# Design review: a nanobody against a putative pre-16S rRNA nuclease

The nanobody covered a mostly greasy patch of its target, the putative pre-16S rRNA nuclease from Eubacteriales, where strands, helices and connecting loops met, with a few polar and charged groups at one edge. The structures and the rankings alike were computed; nothing here was measured in a laboratory.

Target sequence: MGRIVALDVGDARIGIAVSDPMKIVANPLNTLFRKKTDEDFEEIARIVREQDAELVVCGLPKSMNNQENAQTAKTREFAEKLKSYISVPVKFFDERLTTVSAERALIEGGVRREDRKNVIDKVAATMILQNYLAYIN

Starting nanobody sequence: EVQLVESGGGLVQAGGSLRLFCAASGFTVSSYNTAWLRQAPGKRREWVALIIQAGIAIYADSVKDRFTISRDNAKNTVSLQMNSLKPEDTAIYFCARLSNGDLDLWGQGTQVTVSS

Co-folded model of the target and the binder:
């Protein structure tokens, strides 16, 4: 019985969030600054093992009209490669507007503009995960 | 002794407002992430709101725009302002501390009852 790890996959950064073992609360974990090498997948695999995760949830960015775009394709490609590094399933979950919501939360919380890029991705991943936890309740 | 104590619950009519308080003792509240959870009769405990160390608040969709979590570092408290209350918000509300991603401390809870 493990946790759920959520990923907000971007070009430069990956936001990472984790649930508690009882899957009640999503909590921001880390921001991975991508090297664009196998090290990115190895680091996520390390996190999945350390957190004793049973599932990885990837946010799936789509346009507002629910159409897939280039970022959607990149996310699917990333997730397919990630599957060869981990032994738990990967699921997709709709993340439309989570980046906008994350940025608004940072502004309302008083996070300085220069500090936002260090935090916004893991906050977005937390929102994805919390929405997923609410969905499976 | 390390503890969280909830207060501020009560009976309120639908459409009303209520403010819950979570008092921390034995530790500094701003050093942890703090969540508000709730449990309605016959239901599982569910997440309502989270405030992380940096002061950023994150909400469940069901309470977004109606509830506001905030932290008062001087009083060592976290609060939950609940507006536009609905009968569906009826529950025991708990505040909880997160440590290393785990819910490792929470209080006894405070009852909120919203009448129609």
């Amino acid at each position: 019985m493990g946790r759920i790890v959520a990923l907000d996959v971007g070009d430069a950064r990956i936001g990472i969030a984790v649930s508690d073992p009882m899957k009640i609360v999503a909590n921001p974990l880390n921001t991975l600054f991508r090297k664009k090498t196998d090290e990115d997948f190895e680091e996520i695999a390390r996190i999945v093992r350390e957190q004793d995760a049973e599932l990885v949830v990837c946010g799936l960015p789509k346009s507002m009209n629910n159409q897939e775009n280039a970022q959607t394709a990149k996310t699917r490609e990333f997730a397919e490669k990630l599957k060869s590094y981990i032994s738990v399933p990967v699921k997709f979950f709709d993340e439309r507007l989570t980046t906008v919501s994350a940025e608004r939360a940072l502004i309302e919380g008083g996070v300085r503009r220069e500090d936002r890029k260090n935090v916004i991705d893991k906050v977005a991943a937390t929102m994805i995960l919390q929405n997923y936890l609410a969905y499976i309740n | 002794e390390v503890q969280l104590v909830e207060s501020g619950g009560g009976l309120v009519q639908a459409g009303g407002s209520l403010r819950l308080f979570c008092a921390a003792s034995g530790f500094t509240v701003s050093s942890y992430n703090t969540a508000w959870l709730r449990q309605a009769p016959g239901k599982r405990r569910e997440w309502v709101a989270l405030i992380i160390q940096a002061g950023i608040a994150i909400y469940a969709d069901s309470v977004k725009d109606r509830f506001t979590i905030s932290r008062d570092n001087a009083k060592n408290t976290v609060s939950l302002q609940m507006n536009s209350l609905k009968p569906e918000d009826t529950a025991i509300y708990f505040c909880a501390r997160l440590s290393n991603g785990d819910l490792d401390l929470w209080g006894q809870g405070t009852q909120v009852t919203v009448s129609s």

Residues are numbered sequentially along each chain, not by an antibody scheme. On the target, the strand and loop side of the patch offered Arg3, Asp20, Pro21, Ile24, Val25, Asn27 and Pro28. The helical side offered Ala105, Leu106, Val123, Thr126, Met127 and Gln130, with the loop residue Val111 close by.

In the starting model, the binder's CDR2 placed Ile52 against target Pro28, Ile56 among Ala105, Leu106, Val111 and Val123, and Ile58 over Val123, Thr126 and Met127. In CDR1, binder Asn33 hydrogen-bonded to target Asn27, and Ala35 sat by Val25. Framework residues Leu37 and Trp47 added contacts with Ile24, and with Val25 and Gln130. In CDR3, Leu98 met Val25, Asp102 formed a salt bridge with Arg3, and Leu103 nestled against Asp20, Ile24 and Val25. Each design below was compared with the running best at that point.

## 1. Glycine 101 to alanine

The mutation was glycine 101 to alanine, in the binder's CDR3. With no side chain, Gly101 made only glancing contact with target Arg3, Ser19, Asp20, Pro21 and Asn27.

The mutation was favored by the calculation, and this design became the running best. Ala101 now rested against target Asn27. The added methyl probably filled a little space that glycine had left open.

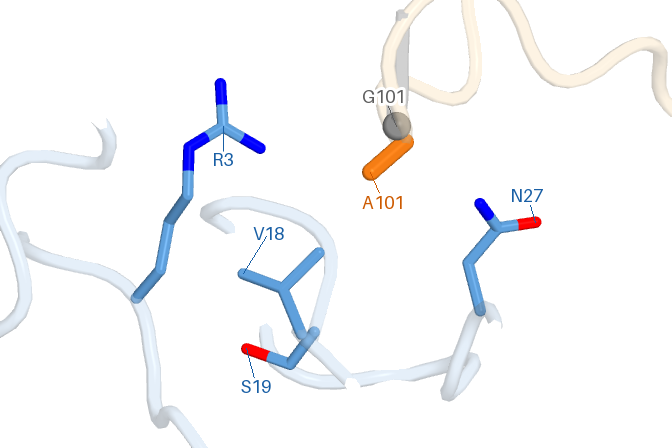
Glycine 101 to alanine, with the old side chain in gray, the new one in orange and target residues Arg3, Val18, Ser19 and Asn27 in blue. Only one of the repeated predictions is pictured each time, with dashes for its possible hydrogen bonds; the text goes by what most predictions agree on, which may be fewer bonds.

## 2. Alanine 35 to proline, aspartate 102 to asparagine

Two mutations were made together: alanine 35 to proline in CDR1 and aspartate 102 to asparagine in CDR3. Ala35 only brushed target Val25, while Asp102 held a salt bridge with target Arg3.

The pair was predicted to boost binding, and it was carried forward. Pro35 gained firmer contact with Val25. Asn102 replaced the salt bridge with a hydrogen bond to Arg3, and the backbone of Ala101 added another to the same arginine. A neutral amide may have served as well here as a full charge, but the two mutations were never separated, so neither can be given the credit.

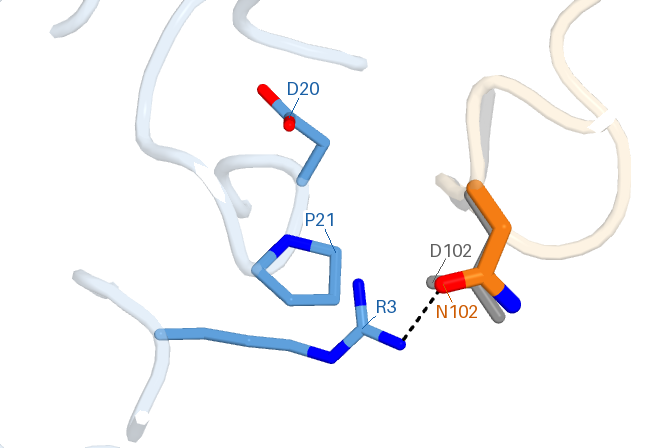
Aspartate 102 to asparagine, beside target residues Arg3, Asp20 and Pro21.

## 3. Isoleucine 56 to leucine, asparagine 102 to serine

This design combined isoleucine 56 to leucine in CDR2 with asparagine 102 to serine in CDR3. Ile56 was surrounded by target Ala105, Leu106, Val111 and Val123, and Asn102 hydrogen-bonded to Arg3.

It ranked lower than the running best, which stayed in place. Leu56 kept its contacts with Ala105, Leu106 and Val123 but lost Val111; Ser102 still hydrogen-bonded to Arg3. The altered fit of leucine's differently branched side chain may have contributed, though the shared trial leaves the cause open.

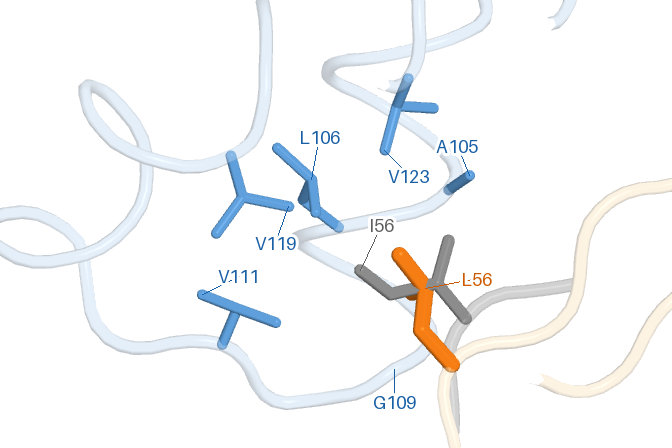
Isoleucine 56 to leucine, with target residues Ala105, Leu106, Gly109, Val111, Val119 and Val123.

## 4. Asparagine 33 to methionine, glycine 55 to aspartate

Asparagine 33 became methionine in CDR1, and glycine 55 became aspartate in CDR2. Asn33 supplied the hydrogen bond to target Asn27; Gly55 was only marginally in contact with target Gly109.

The calculation disfavored this design by a wide margin, and the running best was unchanged. Met33 lay against Asn27 and Pro28 without the hydrogen bond, Asp55 touched Gly109 no more firmly than glycine had, and Ile52 picked up a contact with Val123. A likely factor was the unmet polarity of Asn27 once methionine faced it, although the aspartate may also have cost something.

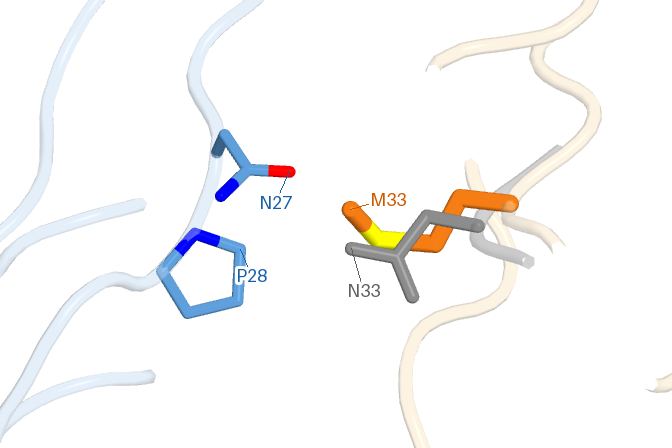
Asparagine 33 to methionine, near target residues Asn27 and Pro28.

## 5. Leucine 50 to isoleucine, isoleucine 56 to glutamate

Both mutations fell in CDR2: leucine 50 to isoleucine and isoleucine 56 to glutamate. Leu50 skimmed target Ala26 and Thr126, whereas Ile56 was in close contact with Ala105, Leu106, Val111 and Val123.

The modelled interaction became much weaker, so the running best stood. Glu56 gave up all four of those contacts and met only Val119. Ile50 remained loosely placed, near Val25, Ala26 and Asn27, and Leu37 gained a contact with Val25. Putting a negative charge among greasy target side chains was probably unfavorable, though the change at position 50 was not tested apart from it.

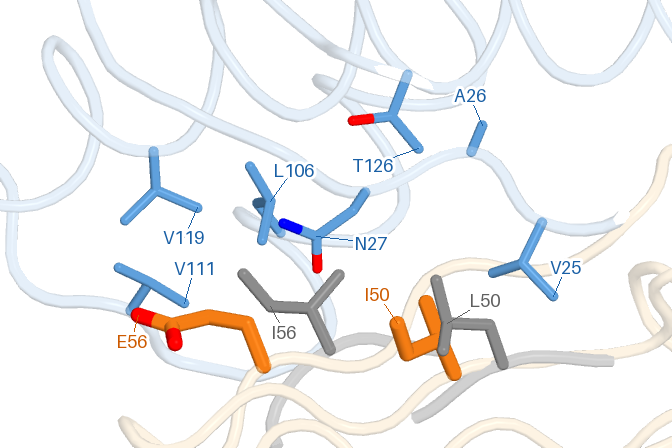
Leucine 50 to isoleucine and isoleucine 56 to glutamate, with target residues Val25, Ala26, Asn27, Leu106, Val111, Val119 and Thr126.

## 6. Isoleucine 56 to alanine, isoleucine 58 to leucine

Here isoleucine 56 was changed to alanine and isoleucine 58 to leucine, again in CDR2. Ile56 had the same four target neighbors as before, and Ile58 sat on Thr126 and Met127.

This design ranked higher and became the running best. Ala56 retained contact with Ala105 and Leu106 but no longer reached Val111 or Val123. Leu58 kept both of its neighbors, while Leu103 in CDR3 lost Ile24. The listed contacts shrank rather than grew, so they do not explain the gain, and the pair does not show which mutation produced it.

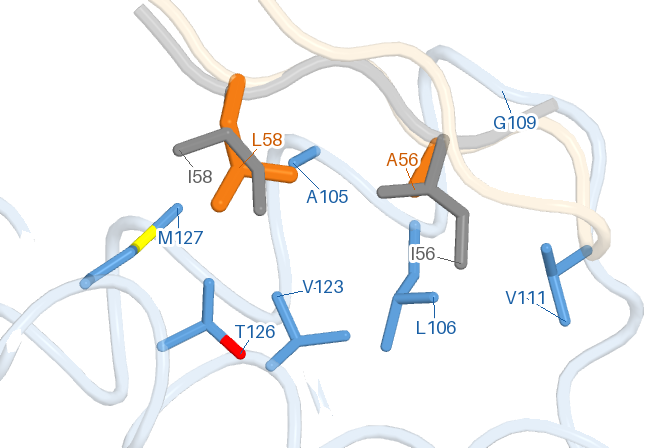
Isoleucine 56 to alanine and isoleucine 58 to leucine, with target residues Ala105, Leu106, Gly109, Val111, Val123, Thr126 and Met127.

## 7. Isoleucine 52 to leucine, alanine 54 to isoleucine

The CDR2 mutations were isoleucine 52 to leucine and alanine 54 to isoleucine. Ile52 leaned on target Pro28, and Ala54 came only loosely near Gly109 and Val111.

The pair was favored by the calculation and was carried forward. Leu52 kept its place on Pro28, while Ile54 settled against Leu106, Val111 and Val119; Leu98 lost a contact with Asn27. The larger greasy side chain at position 54 offers a plausible reason, but leucine 52 arrived with it and may have shared in the effect.

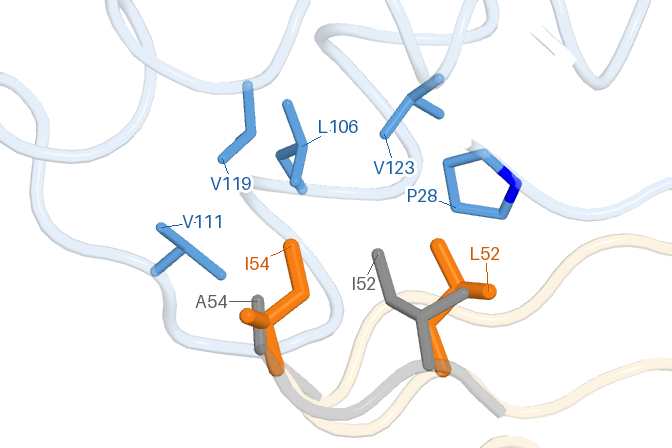
Isoleucine 52 to leucine and alanine 54 to isoleucine, with target residues Pro28, Leu106, Val111, Val119 and Val123.

## 8. Isoleucine 54 to aspartate, leucine 98 to asparagine

This design changed isoleucine 54 to aspartate in CDR2 and leucine 98 to asparagine in CDR3. Ile54 was in contact with target Leu106, Val111 and Val119; Leu98 lay loosely by Val25 and Asn27.

Predicted binding was sharply diminished, and the running best did not change. Asp54 held on to Val119 alone. Asn98 remained loosely placed near Val25, Ala26 and Asn27, while Leu50 gained Val25 as Trp47 lost it. A charged group suited the greasy surroundings of position 54 poorly, by inference, but the polar change at position 98 could also have hurt.

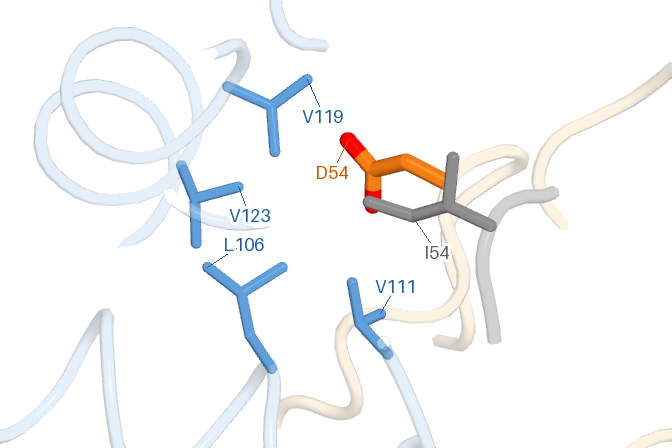
Isoleucine 54 to aspartate, with target residues Leu106, Val111, Val119 and Val123.

## 9. Isoleucine 54 to proline

Isoleucine 54 was changed to proline, with nothing else altered. The isoleucine's neighbors were again target Leu106, Val111 and Val119.

The design ranked lower, leaving the running best as it was. Pro54 kept only slight contact with Gly109 and Val111. As the sole mutation, it tied the loss to this position; proline's smaller, more rigid side chain probably filled the pocket less well.

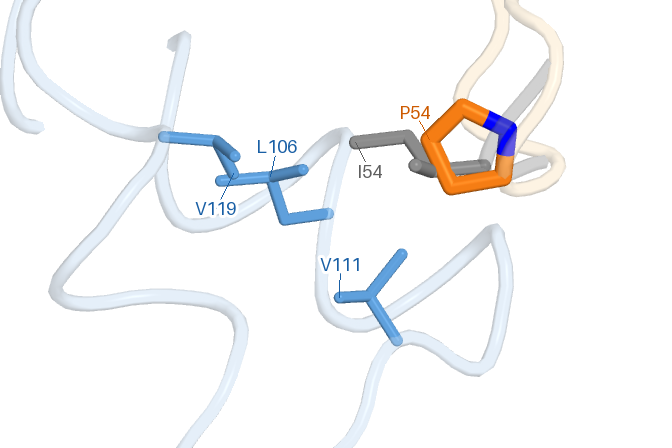
Isoleucine 54 to proline, with target residues Leu106, Val111 and Val119.

## 10. Glycine 55 to phenylalanine, leucine 103 to valine

Glycine 55 became phenylalanine in CDR2, and leucine 103 became valine in CDR3. Gly55 grazed target Gly109, while Leu103 was lodged against Asp20, Met22 and Val25.

The calculation strongly disfavored the pair, and the running best remained. Phe55 met Gly109 more fully, but Val103 had no lasting contact with the target. Leu37 and Leu98 each gained Val25, and Ile54 lost Val111. The shorter valine probably could not reach where leucine had, though the bulky phenylalanine may have added to the penalty.

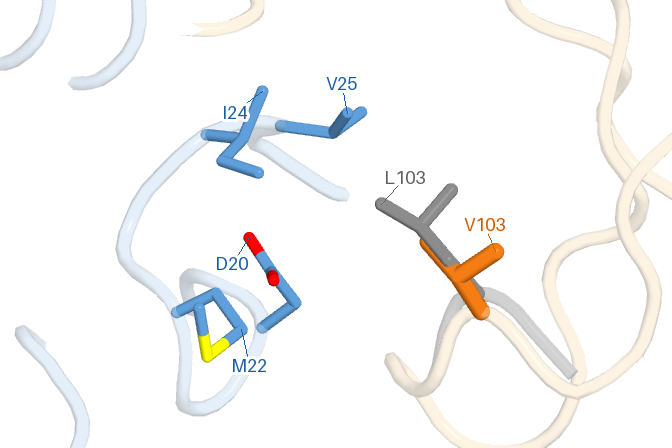
Leucine 103 to valine, with target residues Asp20, Met22, Ile24 and Val25.

## 11. Alanine 101 to tryptophan

Alanine 101 in CDR3 was replaced by tryptophan. The alanine touched target Asn27, and its backbone hydrogen-bonded to Arg3.

The outcome was essentially level with the running best, which was retained. Trp101 kept the backbone hydrogen bond, spread over Val18, Asn27 and Leu29, and used its side chain to hydrogen-bond to the backbone of Pro28. Leu98 also regained Asn27. These extra contacts brought no predicted gain, and the model does not show what offset them.

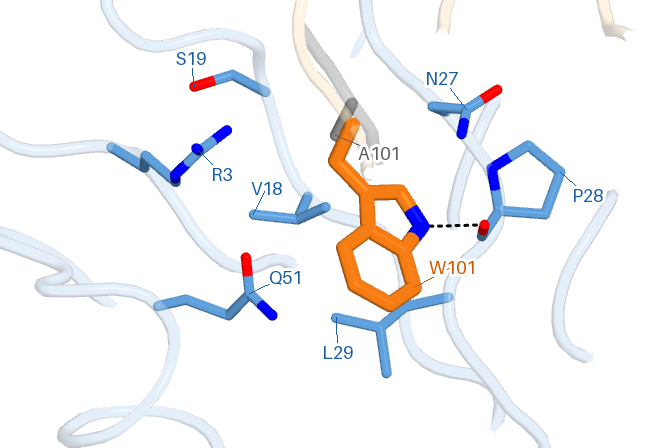
Alanine 101 to tryptophan, with target residues Arg3, Val18, Ser19, Asn27, Pro28, Leu29 and Gln51.

## 12. Leucine 50 to tyrosine, leucine 103 to isoleucine

Leucine 50 was changed to tyrosine in CDR2 and leucine 103 to isoleucine in CDR3. Leu50 was lightly in contact with target Ala26; Leu103 was held by Asp20, Met22 and Val25.

The modelled interaction became weaker, and the running best was kept. Tyr50 gained contact with Ala26 and hydrogen bonds to that residue's backbone and to Asn27. Ile103, however, kept only Val25. Elsewhere, Leu52 gained Val123, Leu98 gained Val25 and Leu58 lost Thr126. The poorer fit of isoleucine at position 103 may have outweighed tyrosine's new bonds, but the pair cannot settle that.

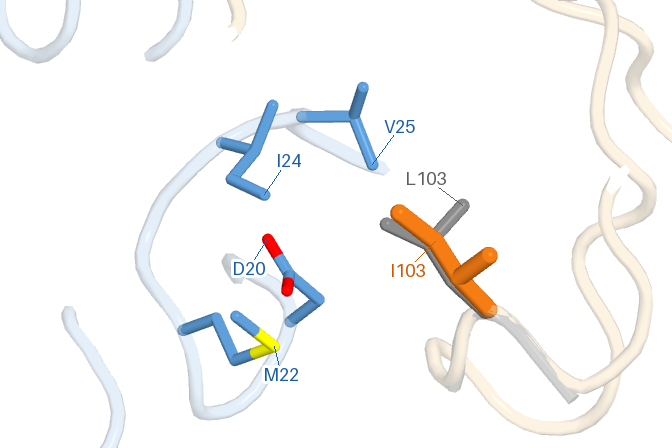
Leucine 103 to isoleucine, with target residues Asp20, Met22, Ile24 and Val25.

## 13. Alanine 101 to lysine, asparagine 102 to threonine

Neighboring CDR3 residues were mutated: alanine 101 to lysine and asparagine 102 to threonine. Ala101 touched target Asn27 and hydrogen-bonded to Arg3 through its backbone, and Asn102 also hydrogen-bonded to Arg3.

This design ranked far lower, so the running best held. Lys101 preserved the backbone bond and moved onto Val18, losing Asn27. Thr102 was left with fleeting contact to Arg3 and Pro21, without the hydrogen bond. Adding a positive charge near Arg3 was probably unhelpful, as was losing that bond, and the two effects were not separated.

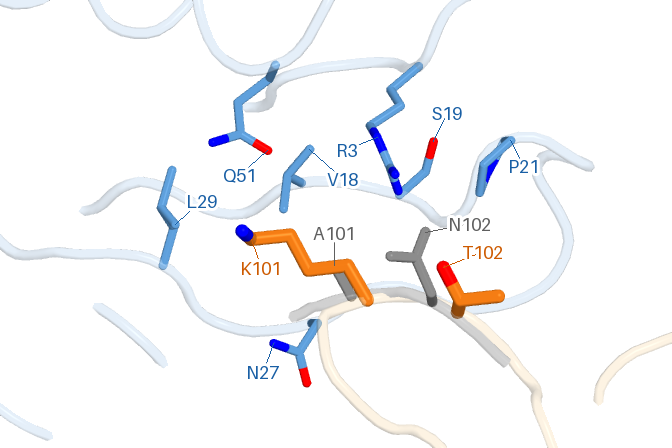
Alanine 101 to lysine and asparagine 102 to threonine, with target residues Arg3, Val18, Ser19, Pro21, Asn27, Leu29 and Gln51.

## 14. Isoleucine 54 to leucine, alanine 56 to valine

Isoleucine 54 became leucine and alanine 56 became valine, both in CDR2. Ile54 was set against target Leu106, Val111 and Val119, and Ala56 against Ala105 and Leu106.

The calculation found almost no difference, and the running best stayed. Leu54 had looser contact with Gly109, Val111 and Val119, while Val56 kept both of alanine's neighbors. All the side chains involved were greasy, which may be why the change was tolerated; a cost at one position could also have been hidden by a gain at the other.

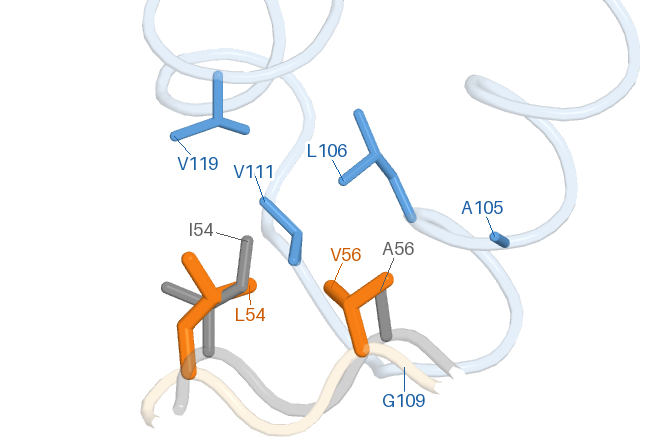
Isoleucine 54 to leucine and alanine 56 to valine, with target residues Ala105, Leu106, Gly109, Val111 and Val119.

## 15. Proline 35 to asparagine, glycine 55 to glutamine

Proline 35 was changed to asparagine in CDR1 and glycine 55 to glutamine in CDR2. Pro35 rested on target Val25, and Gly55 was at the margin of Gly109.

The pair was predicted to diminish binding, and the running best was not replaced. Asn35 still met Val25, and Gln55 came no closer to Gly109. Leu98 gained Val25 and Asn27, but Ile54 lost Val111 and Leu103 lost Asp20. A polar amide against Val25 was probably a poorer match than proline, though glutamine 55 may have contributed.

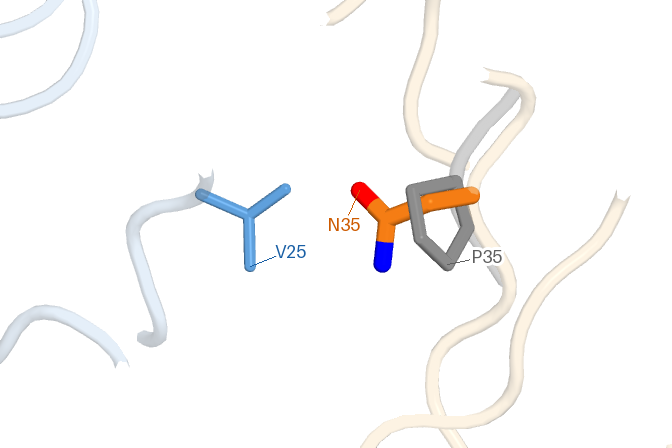
Proline 35 to asparagine, beside target residue Val25.

## 16. Proline 35 to isoleucine, asparagine 102 to serine

Proline 35 became isoleucine in CDR1, and asparagine 102 became serine in CDR3. Pro35 was again seated on target Val25, with Asn102 hydrogen-bonded to Arg3.

The design was heavily disfavored by the calculation, leaving the running best in place. Ile35 kept Val25, but Ser102 was only loosely near Arg3, Asp20 and Pro21. Leu50 and Leu98 gained Val25, and Leu98 also gained Asn27; Trp47 lost Val25, Ile54 lost Val111 and Leu103 lost Asp20. The missing hydrogen bond to Arg3 was a likely contributor, but the isoleucine's share is unknown.

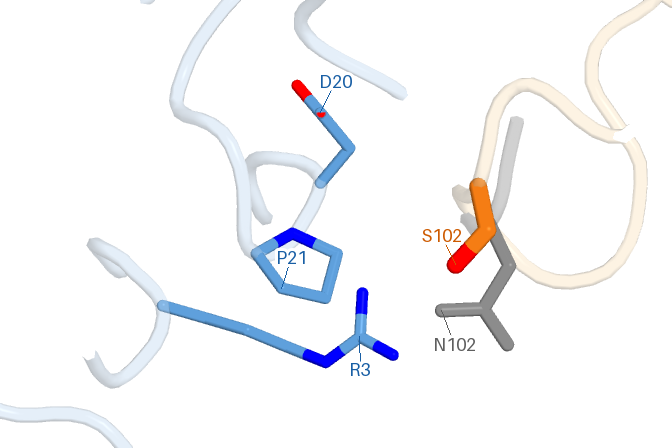
Asparagine 102 to serine, with target residues Arg3, Asp20 and Pro21.

## The overall best and what this target wants

The overall best was design 7, which carried proline 35, leucine 52, isoleucine 54, alanine 56, leucine 58, alanine 101 and asparagine 102. It ranked far above the starting nanobody, and its interface was predicted with confidence. Whether it truly binds is unknown.

Final nanobody sequence: EVQLVESGGGLVQAGGSLRLFCAASGFTVSSYNTPWLRQAPGKRREWVALILQIGAALYADSVKDRFTISRDNAKNTVSLQMNSLKPEDTAIYFCARLSNANLDLWGQGTQVTVSS

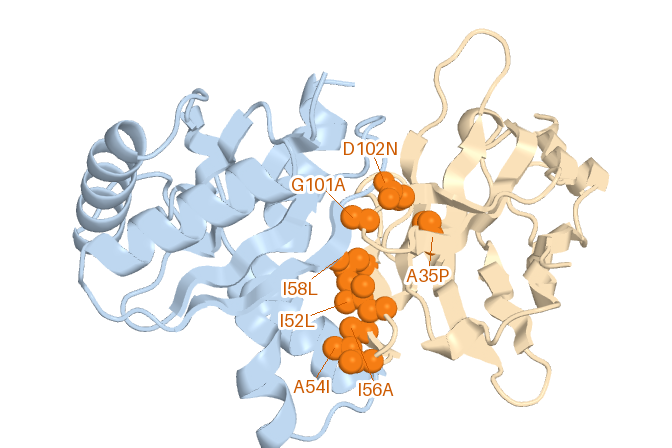
The whole final complex, with the target in pale blue, the binder in pale orange and the side chains that differ from the start shown as orange spheres.

The predictions favored a greasy CDR2 against the target's helical side. Isoleucine 54 suited Leu106, Val111 and Val119; proline there was worse on its own, and aspartate did badly alongside another mutation. Position 56 accepted small alanine, or valine in a level pair, whereas designs with leucine or glutamate fell behind. Leucines 52 and 58 kept contact with Pro28 and with Thr126 and Met127, but their separate value was not isolated.

On the strand and loop side, the predictions favored keeping asparagine 33 for its hydrogen bond to Asn27, proline 35 against Val25, and leucine 103 among Asp20, Met22 and Val25. Asparagine 102 was the best choice found for meeting Arg3, since designs with serine or threonine ranked lower. At position 101, alanine improved on glycine and tryptophan was tolerated, while lysine appeared only in a losing pair. Every substitution of glycine 55 also came in a losing pair, so leaving it alone was the cautious choice.

Above all, the calculations advised against charge in the greasy CDR2 contacts and against giving up the polar bonds to Asn27 and Arg3. They also warned against counting contacts alone, because a trimmed side chain came with a gain and a much larger one brought none. One loose end remained: binder Lys64 sat near target Arg104, a pairing of like charges that no design tested.